# Mutating a nanobody against a Bacillaceae phage tail protein

A phenylalanine on one strand of the target, a phage tail protein from Bacillaceae, meets side chains from all three CDR loops of the starting nanobody (VHH). The structures here are computed, and each outcome reflects a prediction about the interface rather than a measurement of affinity.

Target, possibly a single domain of the protein: MIEGRKYLHNTTSFLIYNAGDTQVDPRHMPLRITFTGASENLKIKNKTTKEEWIYTGTTTDTDIIVIDQVRSTKNSLSIVRDTNKELITLNSGFNDFEITGATGAFSISFDFRFYYL

Starting nanobody: EVQLVESGGGLVQPGGSLRLSCTTSTSISRLLAVGWYRQAPGKQRELVASILYDGRTIYADSMKGRFTISRDNARNTVFLEMNNLTTEDTAVYYCNAMKLISRAEVYDYWGQGTQVTVSS

Numbering runs sequentially along each chain and follows no antibody scheme. The phenylalanine is target Phe94, and the site also takes in the target strand from Ser13 to Tyr17, the loop before it, and Phe114 and Tyr116 near the C-terminus. Every mutation is made in the nanobody and compared with the parent sequence, the best design up to that point.

## Trial 1: V106W

Val106 in CDR3 rests against target Tyr7, Tyr17 and Phe114. With tryptophan in its place, predicted affinity rises, and the mutation is carried forward. The indole contacts target Tyr7, Ile16 and Tyr17 and donates a hydrogen bond to the Tyr17 backbone. A broad ring bearing an NH probably suits this aromatic patch beside an available backbone carbonyl.

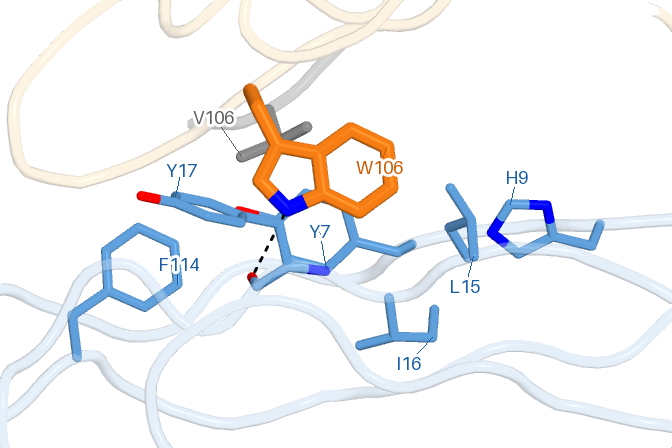
V106W, with the old side chain in gray, the new one in orange, and target residues including Tyr7, Ile16, Tyr17 and Phe114 in blue. In every panel, a dashed line is a polar contact in that particular model; some don't hold up in repeat predictions, and the text doesn't count them.

## Trial 2: D108Q

Asp108 in CDR3, which only grazes target His9, becomes glutamine. The change is expected to help and joins the parent sequence. Gln108 forms a hydrogen bond with target His9, plausibly because the longer, neutral side chain reaches it more easily.

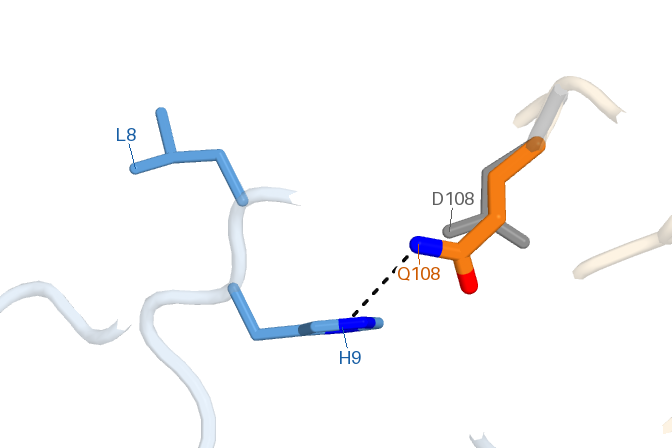
D108Q beside target Leu8 and His9.

## Trial 3: Y107Q

Glutamine replaces Tyr107, a CDR3 residue with no lasting contact with the target. Predicted affinity rises, so Gln107 stays. It makes no consistent contact either, leaving the gain unexplained by the interface. An effect on the shape of the loop is possible.

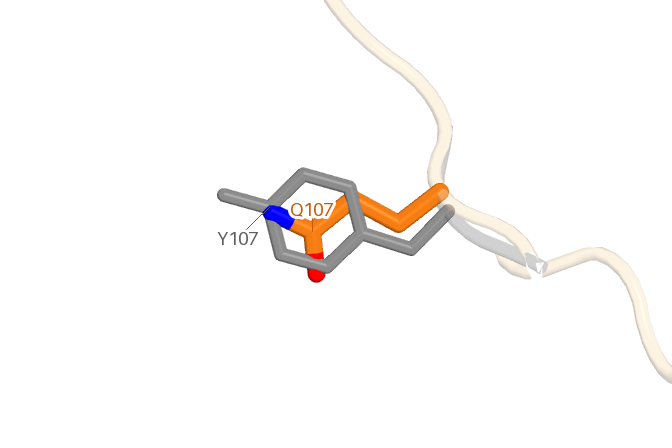
Y107Q, with no target residue near enough to be drawn.

## Trial 4: Q108D

This mutation returns position 108 to aspartate. In the current parent sequence, Gln108 only brushes target Leu8 and His9. The reversal is expected to hurt, and glutamine is retained. Asp108 has marginal contact with target His9, while binder Glu105 loses its packing and salt bridge with target Arg5. Both directions of this swap suggest that a longer, neutral amide fits here better than a short acid.

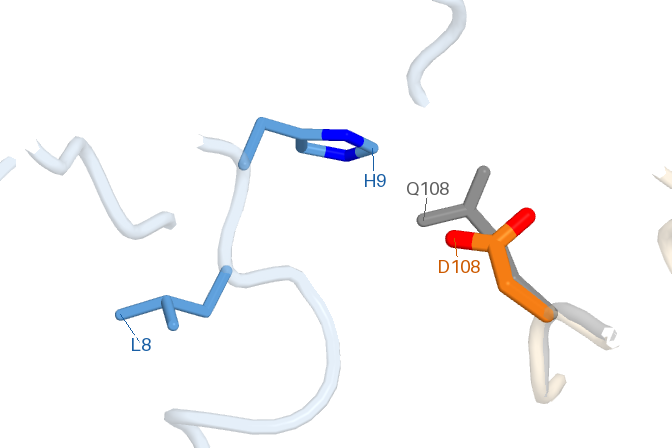
Q108D next to target Leu8 and His9.

## Trial 5: A33G

Ala33 in CDR1 sets its methyl group against target Phe94, and the mutation makes it glycine. Predicted affinity falls sharply, so alanine remains. Gly33 has no stable contact with the target. The methyl probably fills a small space beside the ring, and glycine may also loosen the loop.

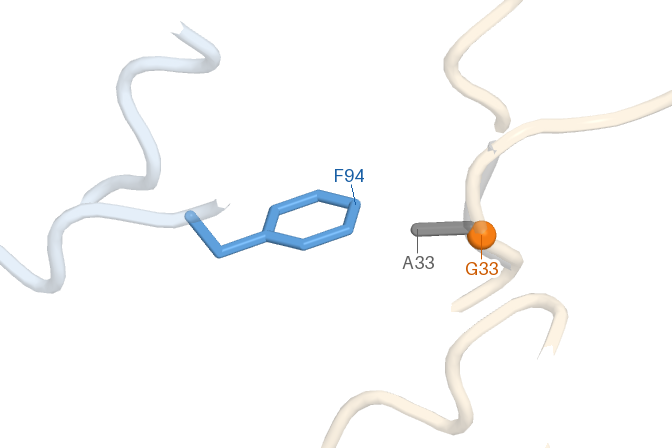
A33G beside target Phe94.

## Trial 6: M98Q

Met98 in CDR3, which lies against target Leu15 and Phe94, is exchanged for glutamine. This is expected to hurt considerably and is not kept. Gln98 hydrogen-bonds to the backbone of target Leu15 but gives up both nonpolar contacts. Elsewhere, binder Gln108 gains a hydrogen bond to the target Leu8 backbone, and binder Trp110 meets target Thr11. These additions apparently cannot pay for placing an amide between two hydrophobic side chains.

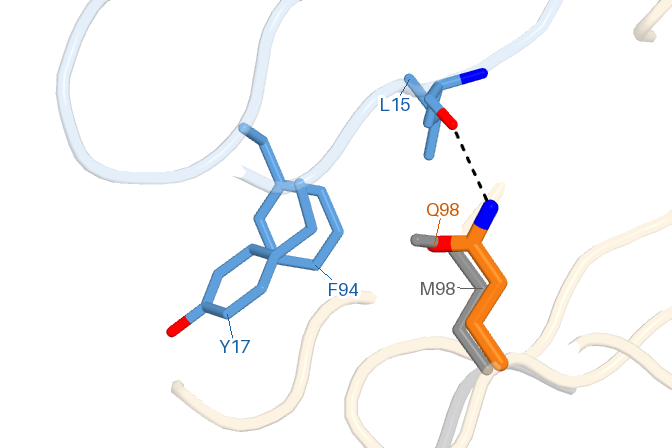
M98Q among target Leu15, Tyr17 and Phe94.

## Trial 7: S50E

Ser50 in CDR2, in faint contact with target Leu15, becomes glutamate. Predicted affinity falls steeply, and the parent sequence stands. The variant cannot be placed reliably on the target, so its contacts are unknown. One possible cause is that a larger, charged group is hard to bury beside leucine.

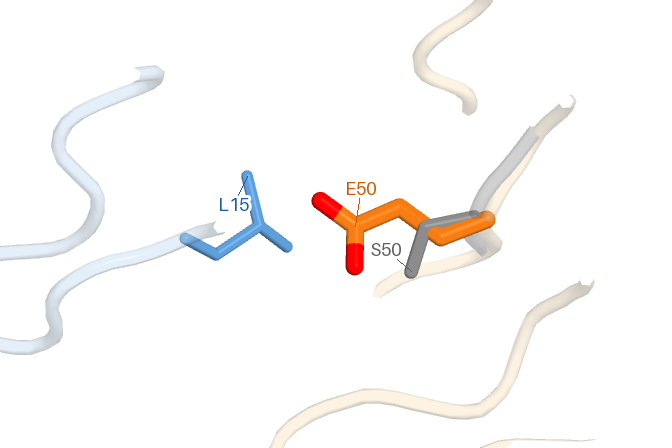
S50E near target Leu15, with the variant laid onto the parent's pose.

## Trial 8: W106V

Position 106 goes back to valine. In the parent sequence, Trp106 contacts target Tyr7, Ile16, Tyr17 and Phe114, with hydrogen bonds from its backbone to Tyr7 and from its ring to the Tyr17 backbone. A large fall in affinity is predicted, and tryptophan stays. Of those interactions, Val106 keeps only the packing with target Tyr17. It seems too small to fill the patch, and its side chain has no hydrogen-bond donor.

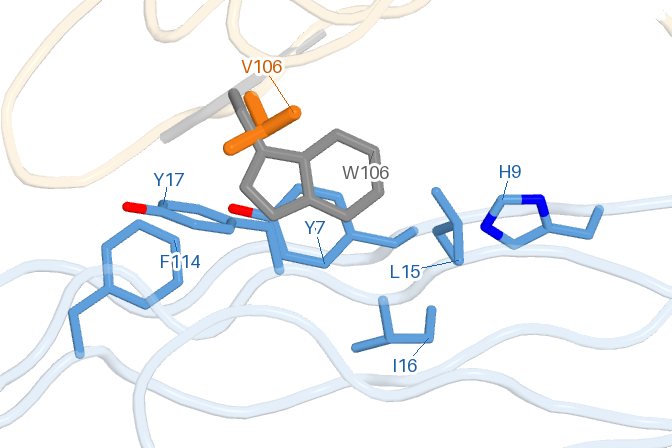
W106V with target Tyr7, Ile16, Tyr17 and Phe114.

## Trial 9: A33T

Threonine takes the place of Ala33, the CDR1 neighbor of target Phe94. The mutation is expected to hurt badly and is dropped. Thr33 still touches the ring, but binder Met98 no longer does, and binder Trp106 loses its backbone hydrogen bond to target Tyr7. The added bulk may disturb nearby packing. Taken with the glycine result, this suggests a space about the size of a methyl group.

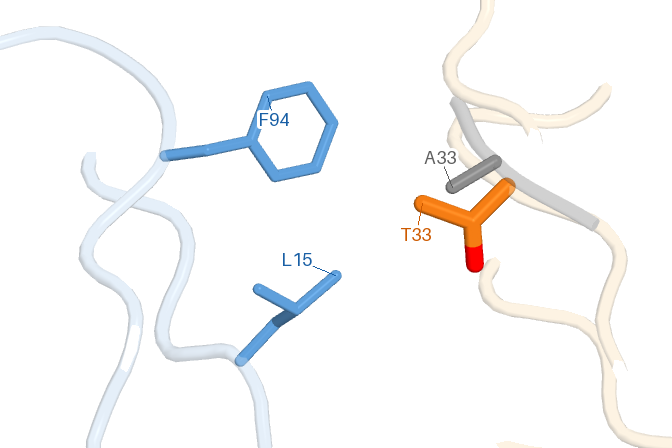
A33T beside target Leu15 and Phe94.

## Trial 10: L32V

Leu32 in CDR1 leans on target Tyr17 and is changed to valine. Predicted affinity falls a long way, so leucine is retained. Val32 touches both Tyr17 and Phe94 of the target, binder Leu100 gains contact with target Ala19, and binder Glu105 parts from target Arg5. These contacts do not readily explain so large a loss, though a shorter, β-branched side chain may fit less well.

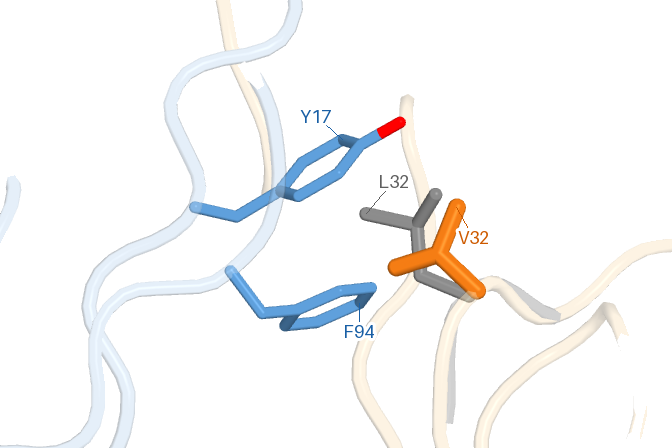
L32V with target Tyr17 and Phe94.

## Trial 11: E105R

Glu105 in CDR3 lies along target Arg5 and forms a salt bridge with it. Arginine reverses the charge. Predicted affinity is essentially unchanged, and the parent sequence keeps glutamate. Arg105 only skims target Tyr7 and Phe114, while binder Trp110 picks up target Thr11. The salt bridge may contribute little overall, as is common for ion pairs that compete with water.

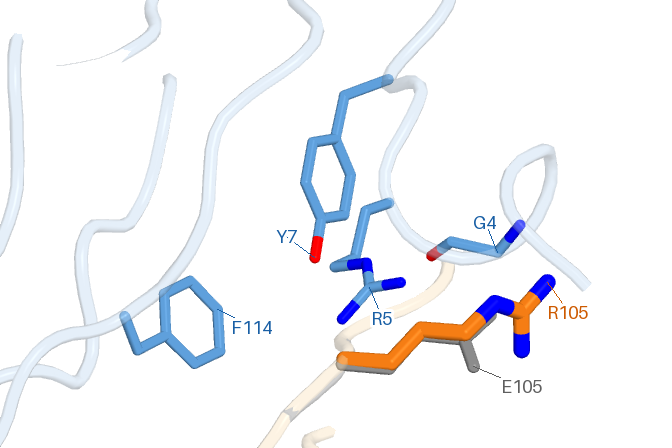
E105R near target Gly4, Arg5, Tyr7 and Phe114.

## Trial 12: W106Q

Glutamine replaces Trp106, which spans target Tyr7, Ile16, Tyr17 and Phe114 and hydrogen-bonds with both tyrosine residues. The substitution is expected to hurt greatly and is set aside. Gln106 retains only contact with target Tyr7.

The surroundings shift too. Binder Leu100 reaches target Phe114, and binder Ala104 and Gln108 gain hydrogen bonds to target Tyr7 and Leu8, respectively. Binder Met98 leaves target Phe94, binder Arg103 loses its bond to target Tyr116, and binder Glu105 stops packing against target Arg5. An NH donor without the broad ring appears insufficient.

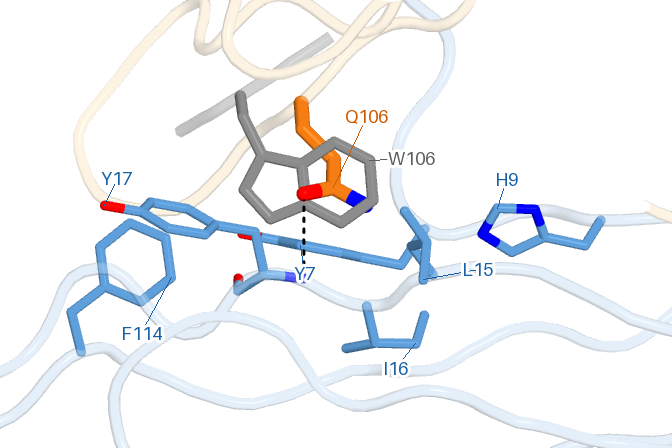
W106Q among target Tyr7, Ile16, Tyr17 and Phe114.

## Trial 13: Y53I

Tyr53 in CDR2, which sits against target Phe94, becomes isoleucine. The predicted effect is about neutral, and tyrosine stays. Ile53 makes no persistent contact. Binder Leu32 now meets target Phe94 as binder Ala33 and Met98 lose it, and binder Glu105 no longer lies along target Arg5. Repacking may compensate, so a lost contact with that phenylalanine does not by itself settle an outcome.

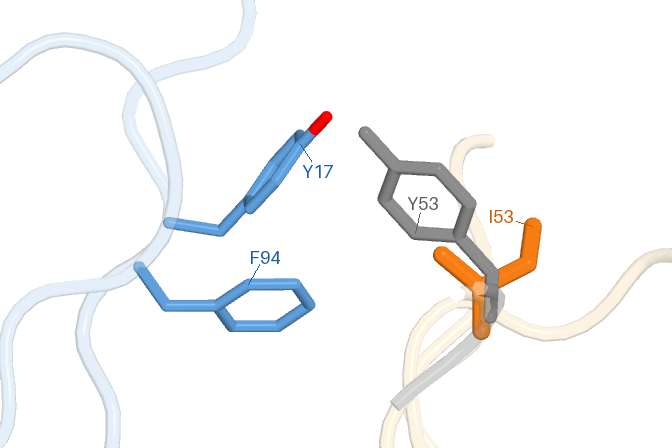
Y53I beside target Tyr17 and Phe94.

## Trial 14: M98L

Leucine is substituted for Met98, which bridges target Leu15 and Phe94. Predicted affinity falls markedly, and methionine is kept. Leu98 holds only target Leu15, which binder Ile58 no longer touches, and the salt bridge from binder Glu105 to target Arg5 disappears. Glutamine is unbranched but polar, and leucine is nonpolar but branched, so this position probably favors methionine's combination of slender reach and hydrophobicity.

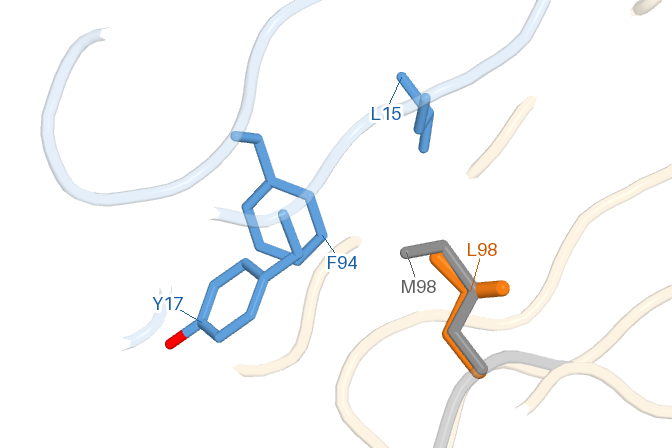
M98L with target Leu15, Tyr17 and Phe94.

## Trial 15: L32F

Leu32, the CDR1 contact for target Tyr17, becomes phenylalanine. This is expected to hurt severely, leaving the parent sequence as it is. No dependable binding geometry emerges, so there are no contacts to interpret. With both a smaller and a larger hydrophobic residue disfavored, the position may depend on leucine's particular shape.

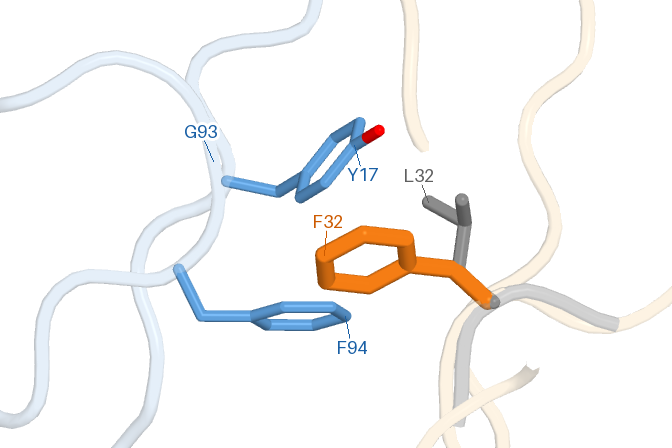
L32F laid onto the parent's pose, near target Tyr17, Gly93 and Phe94.

## Trial 16: R56S

Arg56 in CDR2 makes glancing contact with target Phe94 and is changed to serine. Predicted affinity rises, and the variant becomes the parent sequence. Ser56 has no regular partner on the target. Binder Trp110 gains contact with target Thr11, while binder Glu105 lets go of target Arg5 and binder Trp106 loses its backbone bond to target Tyr7. The contacts give no clear cause, but removing a long, charged side chain from the edge of a hydrophobic patch may be favorable.

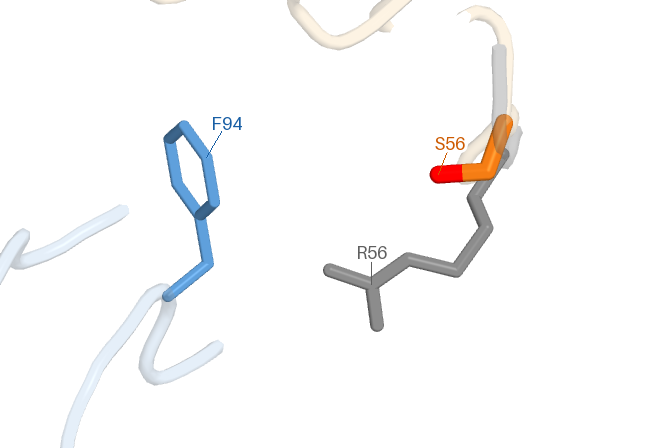
R56S near target Phe94.

## Trial 17: W106I

Isoleucine replaces Trp106, which now contacts target Tyr7, Ile16, Tyr17 and Phe114 and bonds to the Tyr17 backbone. The predicted fall in affinity is large, so tryptophan remains. Ile106 still reaches the target's aromatic residues but lacks the Ile16 contact and the hydrogen bond. Together with valine and glutamine, it suggests that the site favors a broad nonpolar surface and a well-placed donor in the same side chain.

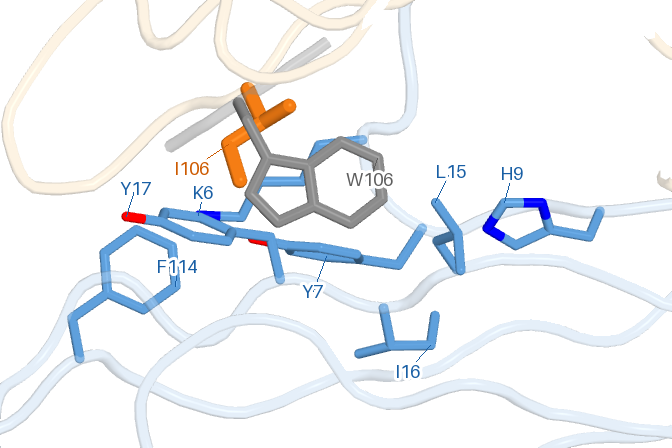
W106I with target Tyr7, Ile16, Tyr17 and Phe114.

## Trial 18: E105D

Glu105, which rests against target Lys6 in this parent sequence, is shortened to aspartate. The mutation is expected to hurt and is not adopted. Asp105 forms a salt bridge with target Lys6 and a hydrogen bond with target Tyr7, so the contacts do not account for the loss. Since arginine is tolerated in the earlier background, side-chain length or loop conformation may matter more than charge.

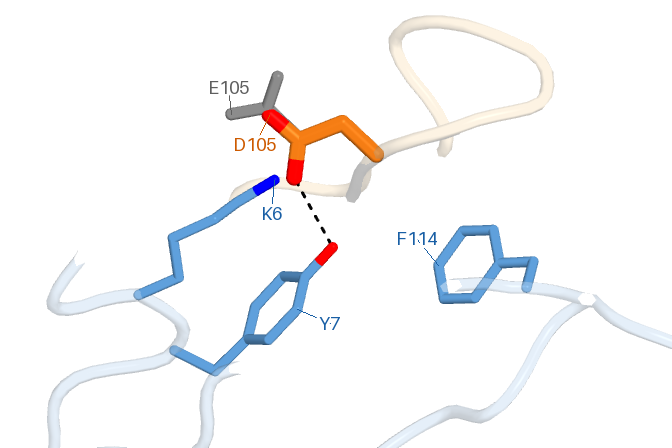
E105D beside target Lys6, Tyr7 and Phe114.

## Trial 19: L100G

Leu100 in CDR3, in light contact with target Tyr17, Ala19 and Phe114, becomes glycine. Predicted affinity falls sharply, and leucine stays. Gly100 has no sustained contact, binder Ile58 loses target Leu15, and binder Glu105 regains its packing and salt bridge with target Arg5. Leucine may support the shape of CDR3, which glycine would leave more flexible.

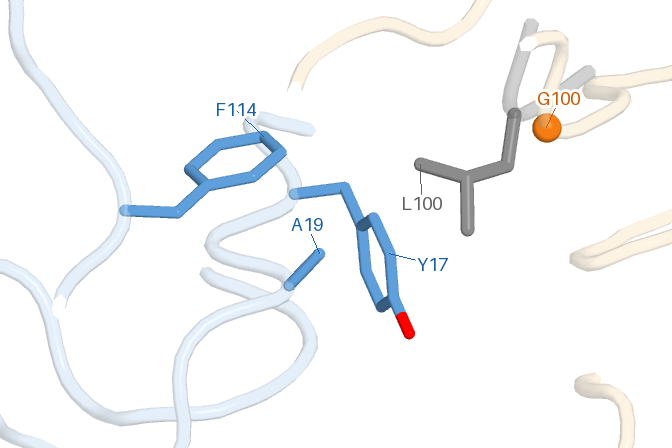
L100G near target Tyr17, Ala19 and Phe114.

## The resulting design

The best design is the one from trial 16, carrying R56S, V106W, Y107Q and D108Q. Its predicted affinity is far above that of the starting nanobody, and its interface is modelled with confidence.

Final nanobody: EVQLVESGGGLVQPGGSLRLSCTTSTSISRLLAVGWYRQAPGKQRELVASILYDGSTIYADSMKGRFTISRDNARNTVFLEMNNLTTEDTAVYYCNAMKLISRAEWQQYWGQGTQVTVSS

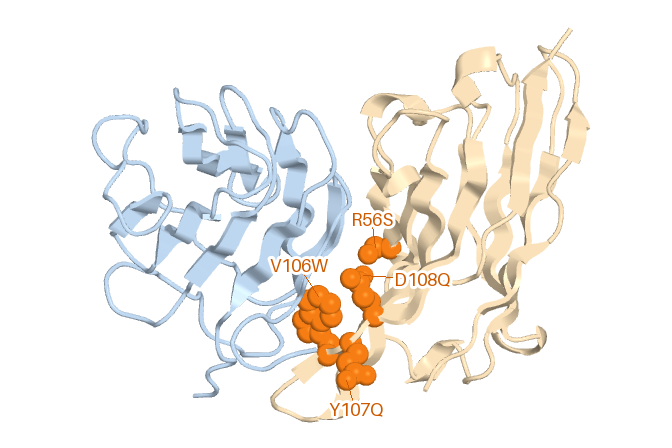
The whole final complex, with the target in pale blue, the binder in pale orange and the side chains that differ from the start as orange spheres.

## What this target wants from a binder

The predictions favor a closely fitted, largely hydrophobic interface. Tryptophan at binder position 106 covers target Tyr7, Ile16, Tyr17 and Phe114 and bonds to the strand's backbone. Methionine at 98 spans target Leu15 and Phe94, alanine at 33 fits beside target Phe94, and leucine at 32 meets target Tyr17. Leucine at 100 is strongly preferred to glycine despite its light contacts. The nanobody's framework residues Tyr37, Gln44, Arg45, Leu47 and Trp110 also engage the target around Thr11 to Ser13, although no trial tests them.

At the binder's margins, the predictions favor neutral polar residues: glutamine at 108, which bonds to target Leu8 and His9, glutamine at 107 and serine at 56. Position 53 tolerates isoleucine, and position 105 tolerates arginine, though aspartate there is expected to hurt.

The changes predicted to cost most are replacing the indole at 106, putting a polar or branched residue at 98, resizing 32 or 33, and introducing glutamate at 50 or glycine at 100. An added hydrogen bond or salt bridge does not reliably raise predicted affinity, and in the hydrophobic center even a conservative swap can lower it sharply.